# Changing a minibinder against a DUF1330 protein, round by round

The target is a DUF1330 domain-containing protein from Alphaproteobacteria.

Target sequence: MNMNIITSSFASAAFAFCLMIANPVMAEEEPTPTYLLANLSVTDFDAYSRDYANLLGPLLTKAGAEILVVSPNVKTLEGDYAPNLTIVVKFPSASAADAYFGSSEYGALRPARQANTVGAASTLVLAPQFVYPAE

Starting binder sequence: MSFKEYVKKIAKAESFEEAIELMKELLEELKKDLEDPETKRNYNLIKGYYDGFEVAKAEGMSLKHALQFIKAAPLN

In silico complex, binder last:
Amino acid sequence: MNMNIITSSFASAAFAFCLMIANPVMAEEEPTPTYLLANLSVTDFDAYSRDYANLLGPLLTKAGAEILVVSPNVKTLEGDYAPNLTIVVKFPSASAADAYFGSSEYGALRPARQANTVGAASTLVLAPQFVYPAE
Amino acid sequence: MSFKEYVKKIAKAESFEEAIELMKELLEELKKDLEDPETKRNYNLIKGYYDGFEVAKAEGMSLKHALQFIKAAPLN
Repeated sequence: MNMNIITSSFASAAFAFCLMIANPVMAEEEPTPTYLLANLSVTDFDAYSRDYANLLGPLLTKAGAEILVVSPNVKTLEGDYAPNLTIVVKFPSASAADAYFGSSEYGALRPARQANTVGAASTLVLAPQFVYPAE
Repeated sequence: MSFKEYVKKIAKAESFEEAIELMKELLEELKKDLEDPETKRNYNLIKGYYDGFEVAKAEGMSLKHALQFIKAAPLN
């Protein structure tokens, strides 16, 4: 009686299906804000603004983003890294940030940012909001 | 009214309706010369804001939040 092979295949498919559906309930999903932290070394502020930064607004609006910092007045406290533009943008979730940065519209603008910044002296990173550990 | 003057008025709008109406007026003006590359660039930018504001209004975003990017980025 080799019904065990067929039953195991059904049980494996049903088990995988149940795991895909049943287990999301244990995740107390709460969108965690995600922040863009950028420190840029801009070589041409007029071209940077015209060809990149001034064109981001529609996309950032659609992403639900909030500006927290956009400052050319950077004070380096320590180290040799001396950017001339600091940006902090809050996204409502990691998926909102990923959708923005992964969009074809953003991808079309990225070369203008790269052309008007020193890549070796510039960073853009995403980081989630700090959440205290549960005990 | 010039492009710059439109953008300043949009940035000072007191309602979604006012901002959207100003964007519609500006889009109609820009349509008249879309063969000019600068005009086409401005048209695409304002069309993007128009579409974004329609979504923001429908989703209940505050006007202050929706206007922040227009206010932060000087448009030529």

Every structure and binding effect described here, however plausible, is computed rather than measured.

## Round 1: L45→A and Y49→F

If L45→A and Y49→F go ahead, the working design, for now the starting binder, is predicted to remain the better binder. Both positions lie in the binder's third helix, where L45 rests against target L55 and P58, and Y49 against target G57 and P58. The variant has no reliable placement on the target. It loses both nonpolar bulk and a hydroxyl, and this round cannot separate their effects.

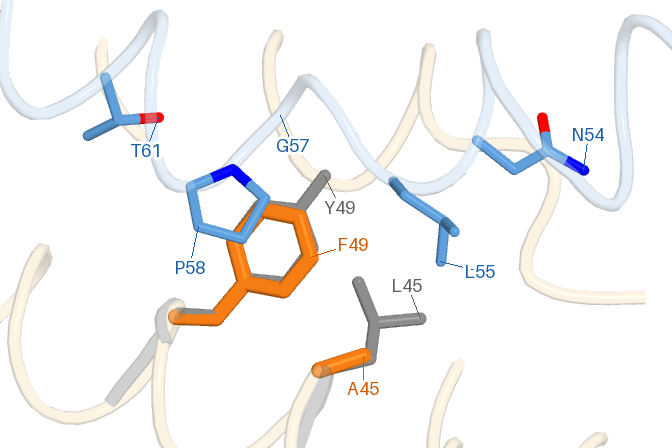
L45→A and Y49→F are overlaid on the earlier pose near target N54, L55, G57, P58 and T61, with old side chains gray, new ones orange and target residues blue. In every panel, a dashed line is a polar contact in that particular model; some don't hold up in repeat predictions, and the text doesn't count them.

## Round 2: F69→Y

On this prediction, F69→Y would make binding weaker. F69, in the binder's fourth helix, sits among target G57, L60, T61, A65 and I67, whereas the tyrosine variant docks only uncertainly. This largely nonpolar patch may offer an added hydroxyl neither room nor a hydrogen-bond partner.

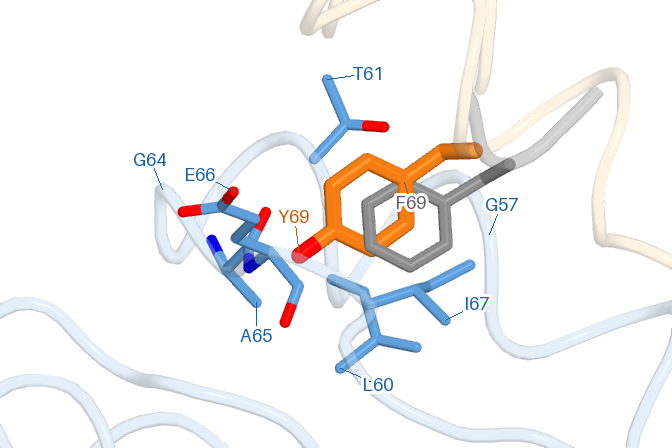
F69→Y is overlaid on the earlier pose beside target G57, L60, T61, A65 and I67.

## Round 3: Y49→F

Y49→F, when placed alone in the working design, shifts predicted binding unfavorably. The ring that covers target G57 and P58 is retained, yet the complex becomes uncertain. The tyrosine shows no hydrogen bond to the target, so its contacts do not explain the loss.

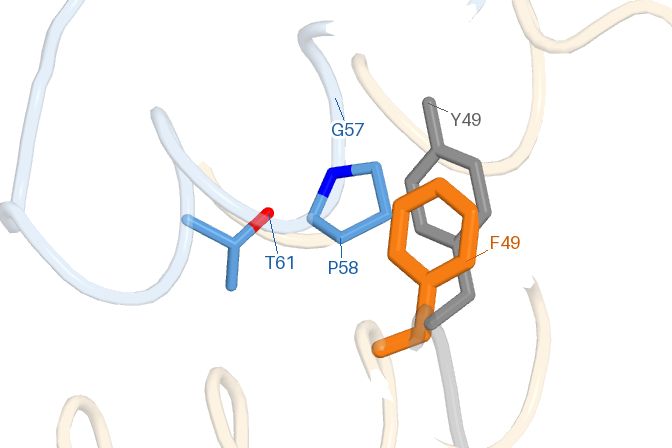
Y49→F is shown with target G57, P58 and T61.

## Round 4: Y49→Q

If Y49→Q goes ahead, the working design is expected to stay ahead. No dependable binding arrangement emerges with glutamine. Glycine and proline present surfaces that a flat ring covers well, so a flexible, polar side chain is probably a poor match for target G57 and P58.

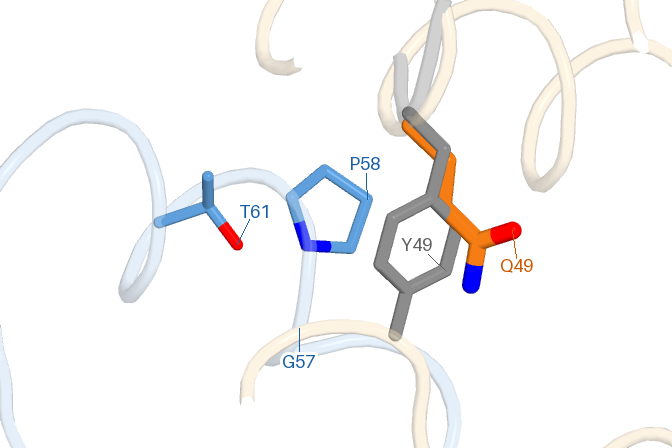
Y49→Q is overlaid on the earlier pose near target G57, P58 and T61.

## Round 5: L45→M

On this prediction, L45→M would weaken binding. Methionine is about as large and greasy as leucine, but the model no longer settles on a complex. The fit against target L55 and P58 may depend on leucine's branched shape as well as its hydrophobicity.

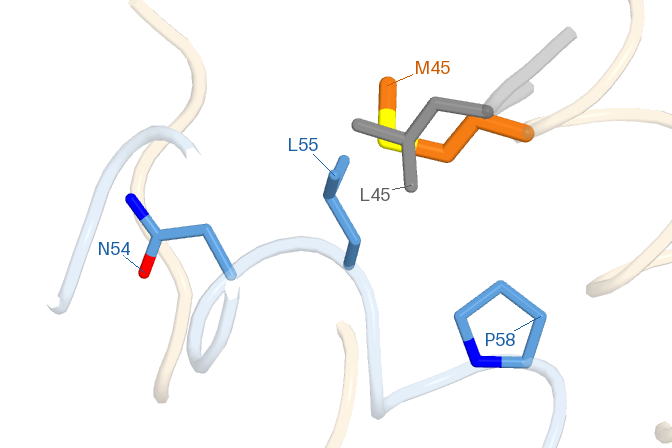
L45→M is shown with target N54, L55 and P58.

## Round 6: P74→N

P74→N, when placed in the working design, produces a large favorable shift in predicted binding and is carried forward. Position 74 lies in the binder's terminal loop, and its backbone hydrogen-bonds to target N54 both before and after. In the fourth helix, binder H65 trades a hydrogen bond to the backbone of target A65 for one to target E66.

Proline restricts the backbone, so replacing it may let the loop settle more comfortably. That is an inference, since the contact at position 74 itself is unchanged.

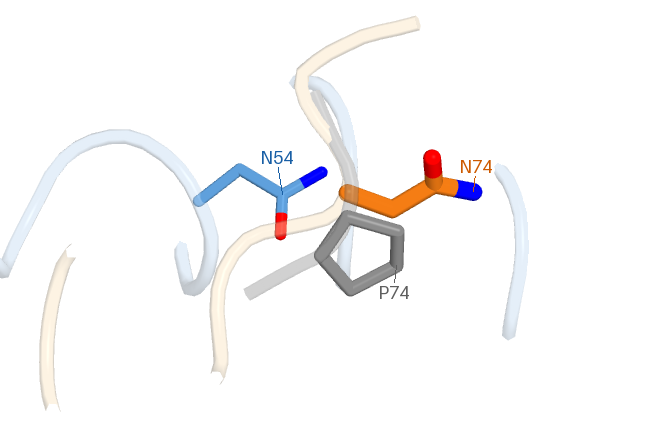
P74→N is shown beside target N54.

## Round 7: L75→S

If L75→S goes ahead, the working design is predicted to remain much the better binder. Binder L75, also in the terminal loop, now only grazes target N54, yet serine leaves the docking uncertain. So faint a contact cannot explain the loss, though leucine might help support the loop's shape.

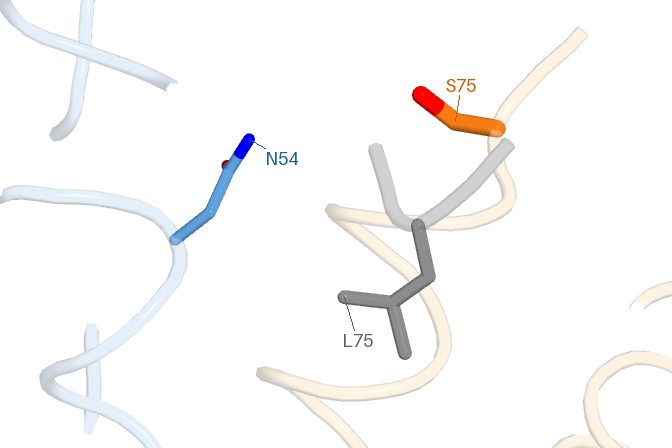
L75→S is overlaid on the earlier pose beside target N54.

## Round 8: N74→Y and L75→T

On this prediction, N74→Y with L75→T would make binding much weaker. The backbone hydrogen bond from binder N74 and the light touch of L75, both to target N54, give way to an unresolved interface. Either the bulky ring or a second small, polar replacement for L75 could be responsible.

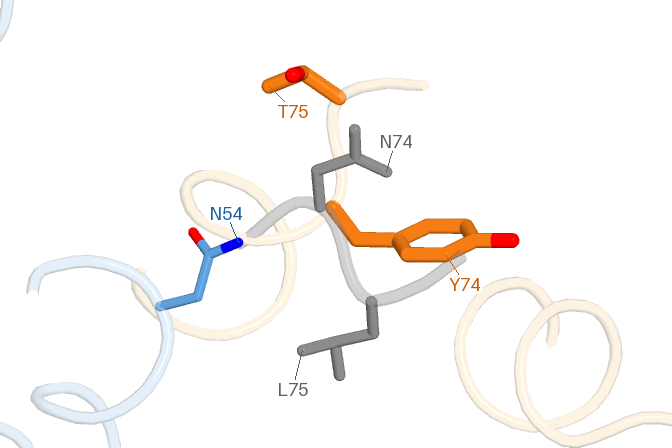
N74→Y and L75→T are shown with target N54.

## Round 9: G52→Y and A72→M

G52→Y and A72→M, when placed in the working design, shift modelled binding strongly for the worse. G52, in the binder's third helix, brushes target P58, T61 and K62, while A72, in the fourth, brushes target I67. The variant cannot be placed with confidence. A light contact need not mean spare room, and either larger side chain could crowd the interface.

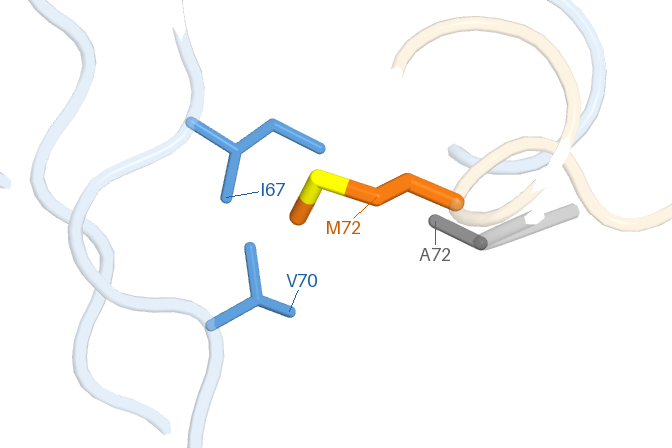
A72→M is overlaid on the earlier pose near target I67 and V70.

## Round 10: L45→H and V55→F

If L45→H and V55→F go ahead, the working design is expected to keep a wide lead. Binder L45 meets target L55 and P58, and binder V55, farther along the same helix, leans on target K62. No convincing complex forms with the replacements. Histidine brings polarity to a nonpolar contact and phenylalanine adds bulk, but neither can be blamed individually.

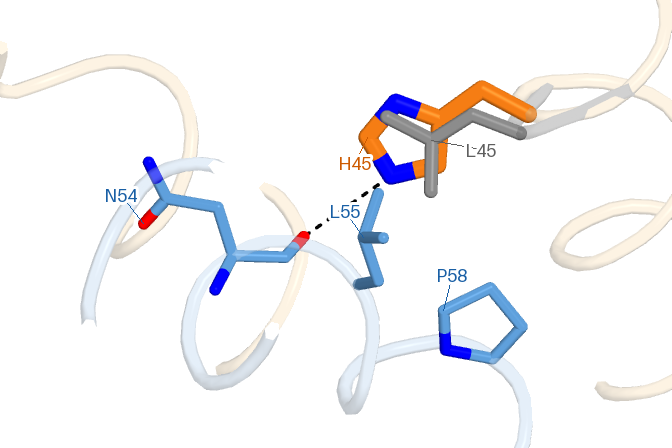
L45→H is shown with target N54, L55 and P58.

## Round 11: A73→L

On this prediction, A73→L would make binding much weaker. Binder A73, in the terminal loop, lies against target N54, and with leucine the binder's placement becomes doubtful. The contacts give no clear reason why the larger side chain fares badly in this sequence.

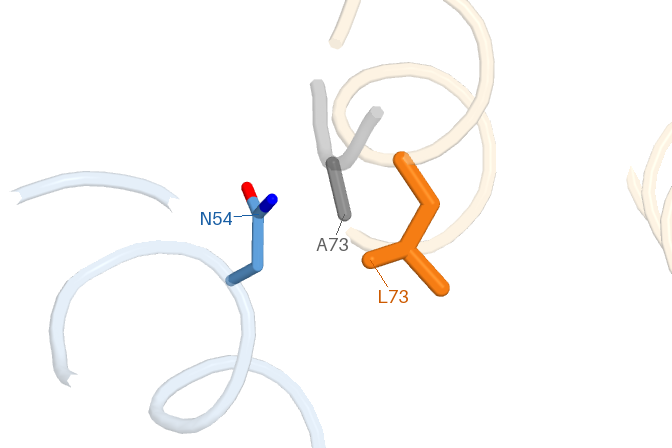
A73→L is shown beside target N54.

## Round 12: A73→N and N74→H

A73→N and N74→H, when placed in the working design, cause a large unfavorable shift in predicted binding. The original pair holds target N54 through packing and a backbone hydrogen bond, while the new pair yields no trustworthy arrangement. Polarity at 73 or a ring at 74 may unsettle the loop.

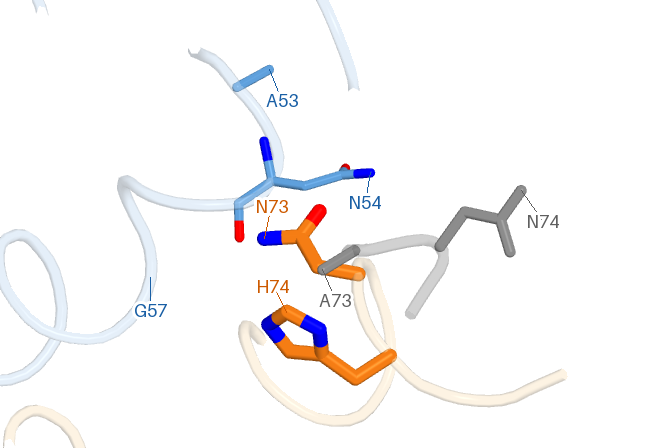
A73→N and N74→H are shown with target A53, N54 and G57.

## Round 13: M61→H

If M61→H goes ahead, the working design is predicted to be outperformed, so this change is kept. Position 61 sits in the loop between the binder's third and fourth helices, and both side chains rest on target G64. Histidine's flat ring may suit the exposed backbone of a glycine. However, binder Q68 loses its packing and hydrogen bond with target I67, so the contacts alone do not account for the gain.

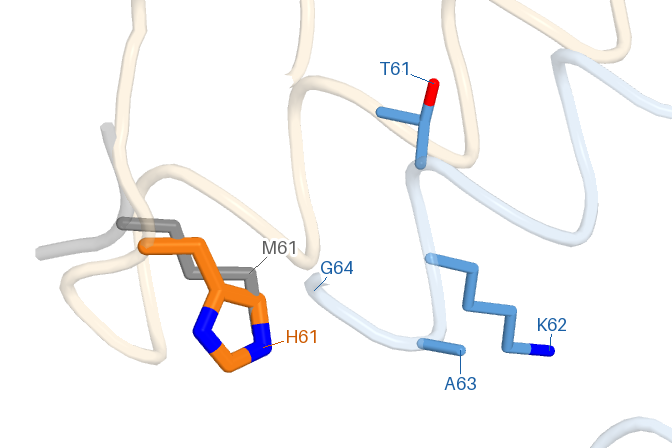
M61→H is shown with target T61, K62, A63 and G64.

## Round 14: Y49→F and A73→L

On this prediction, Y49→F with A73→L would make binding stronger, and both are carried forward. Binder F49 covers target G57 and P58 as tyrosine did, while L73 packs against target N54, which alanine by now only skims. Binder Q68 regains its packing and its hydrogen bond to the backbone of target I67, and binder N74 gains a hydrogen bond to target S49. Binder R41 loses its hydrogen bond to the backbone of target R50.

Each change lowers predicted binding when tried alone, in rounds 3 and 11. They may complement each other or depend on changes adopted since, such as M61→H, so neither earns the credit separately.

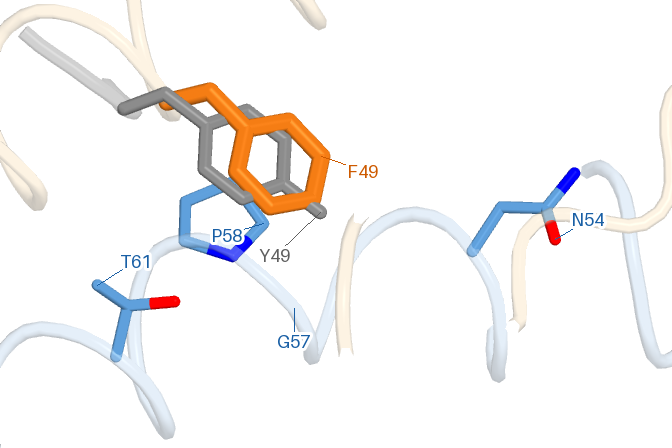
Y49→F is shown with target N54, G57, P58 and T61.

## Round 15: A66→P and L73→M

A66→P and L73→M, when placed in the working design, shift computed binding sharply for the worse. Proline presses on target T61, which alanine hardly reaches, but it may distort the binder's fourth helix. M73 lacks leucine's steady contact with target N54. Binder L45 also lets go of target L55, and binder Q68 of target I67, although binder R41 recovers its hydrogen bond to the backbone of target R50. The scattered losses suggest a shift in how the binder sits, which either change could cause.

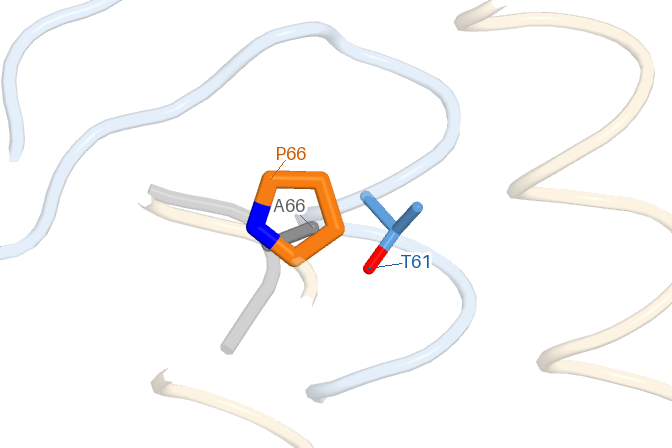
A66→P is shown beside target T61.

## Round 16: L45→Y and F49→Y

If L45→Y and F49→Y go ahead, the working design is predicted to remain by far the better binder. Y45 hydrogen-bonds to the backbone of target N54 and packs on target N54 and L55, but gives up leucine's contact with target P58. Y49 keeps target G57 and P58. Meanwhile, binder R41 stops packing on target R50, and binder N74 loses its hold on target S49. The new hydrogen bond apparently cannot repay what the two changes disturb.

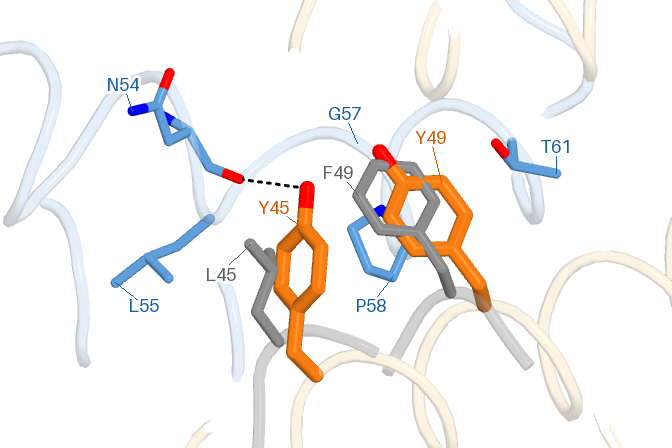
L45→Y and F49→Y are shown with target N54, L55, G57, P58 and T61.

## Round 17: G52→Y

On this prediction, G52→Y would make binding much weaker. Binder G52 lies close to target P58, T61 and K62, and tyrosine leaves no credible docking. Unlike round 9, this round isolates the change, suggesting that the lack of a side chain lets the two helices approach closely.

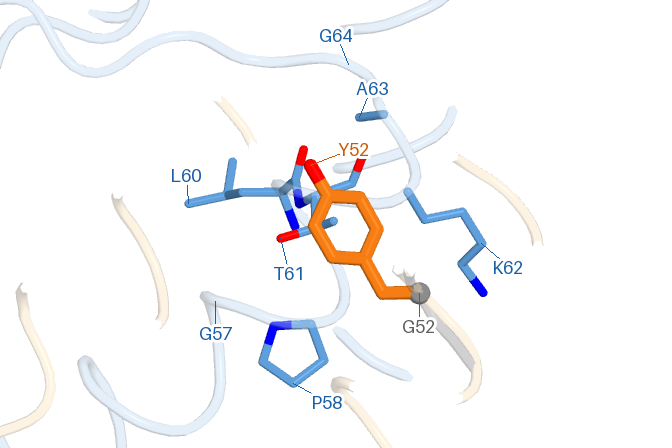
G52→Y is overlaid on the earlier pose near target P58, T61 and K62.

## What this target wants from a binder

The best design is the one from round 14, carrying Y49→F, M61→H, A73→L and P74→N. It has a confidently modelled interface and is predicted to bind far better than the start.

Final binder sequence: MSFKEYVKKIAKAESFEEAIELMKELLEELKKDLEDPETKRNYNLIKGFYDGFEVAKAEGHSLKHALQFIKALNLN

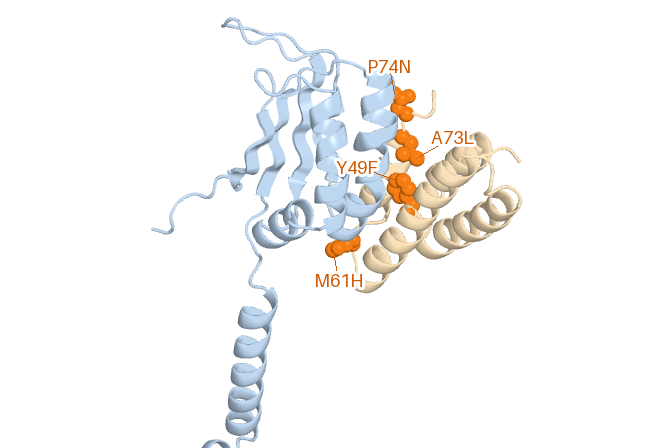
The whole final complex shows the target in pale blue, the binder in pale orange and the side chains that differ from the start as orange spheres.

The predictions favor closely fitted nonpolar side chains along the target's helical surface. Binder L45 covers target L55 and P58, an aromatic ring at binder position 49 covers target G57 and P58, and binder F69 sits among target G57, L60, T61, A65 and I67. Binder F53 and V55 add packing on target T61 and K62, respectively, while binder position 52 appears best left as glycine.

Around this core, the predictions favor binder H61 against target G64, and binder N74 hydrogen-bonding to target S49 and, through its backbone, to target N54. Binder H65 rests on target E66, and binder Q68 hydrogen-bonds to the backbone of target I67. Binder R41 packs on target R50 despite their like charges. Binder L73, against target N54, and F49 are favored only as a pair in the later sequence.

The predictions disfavor methionine at binder position 45, glutamine at 49, tyrosine at 52 or 69, and serine in place of L75. Proline at 66 and rings at 45, 55 or 74 also warrant caution, though each is tried only alongside another change.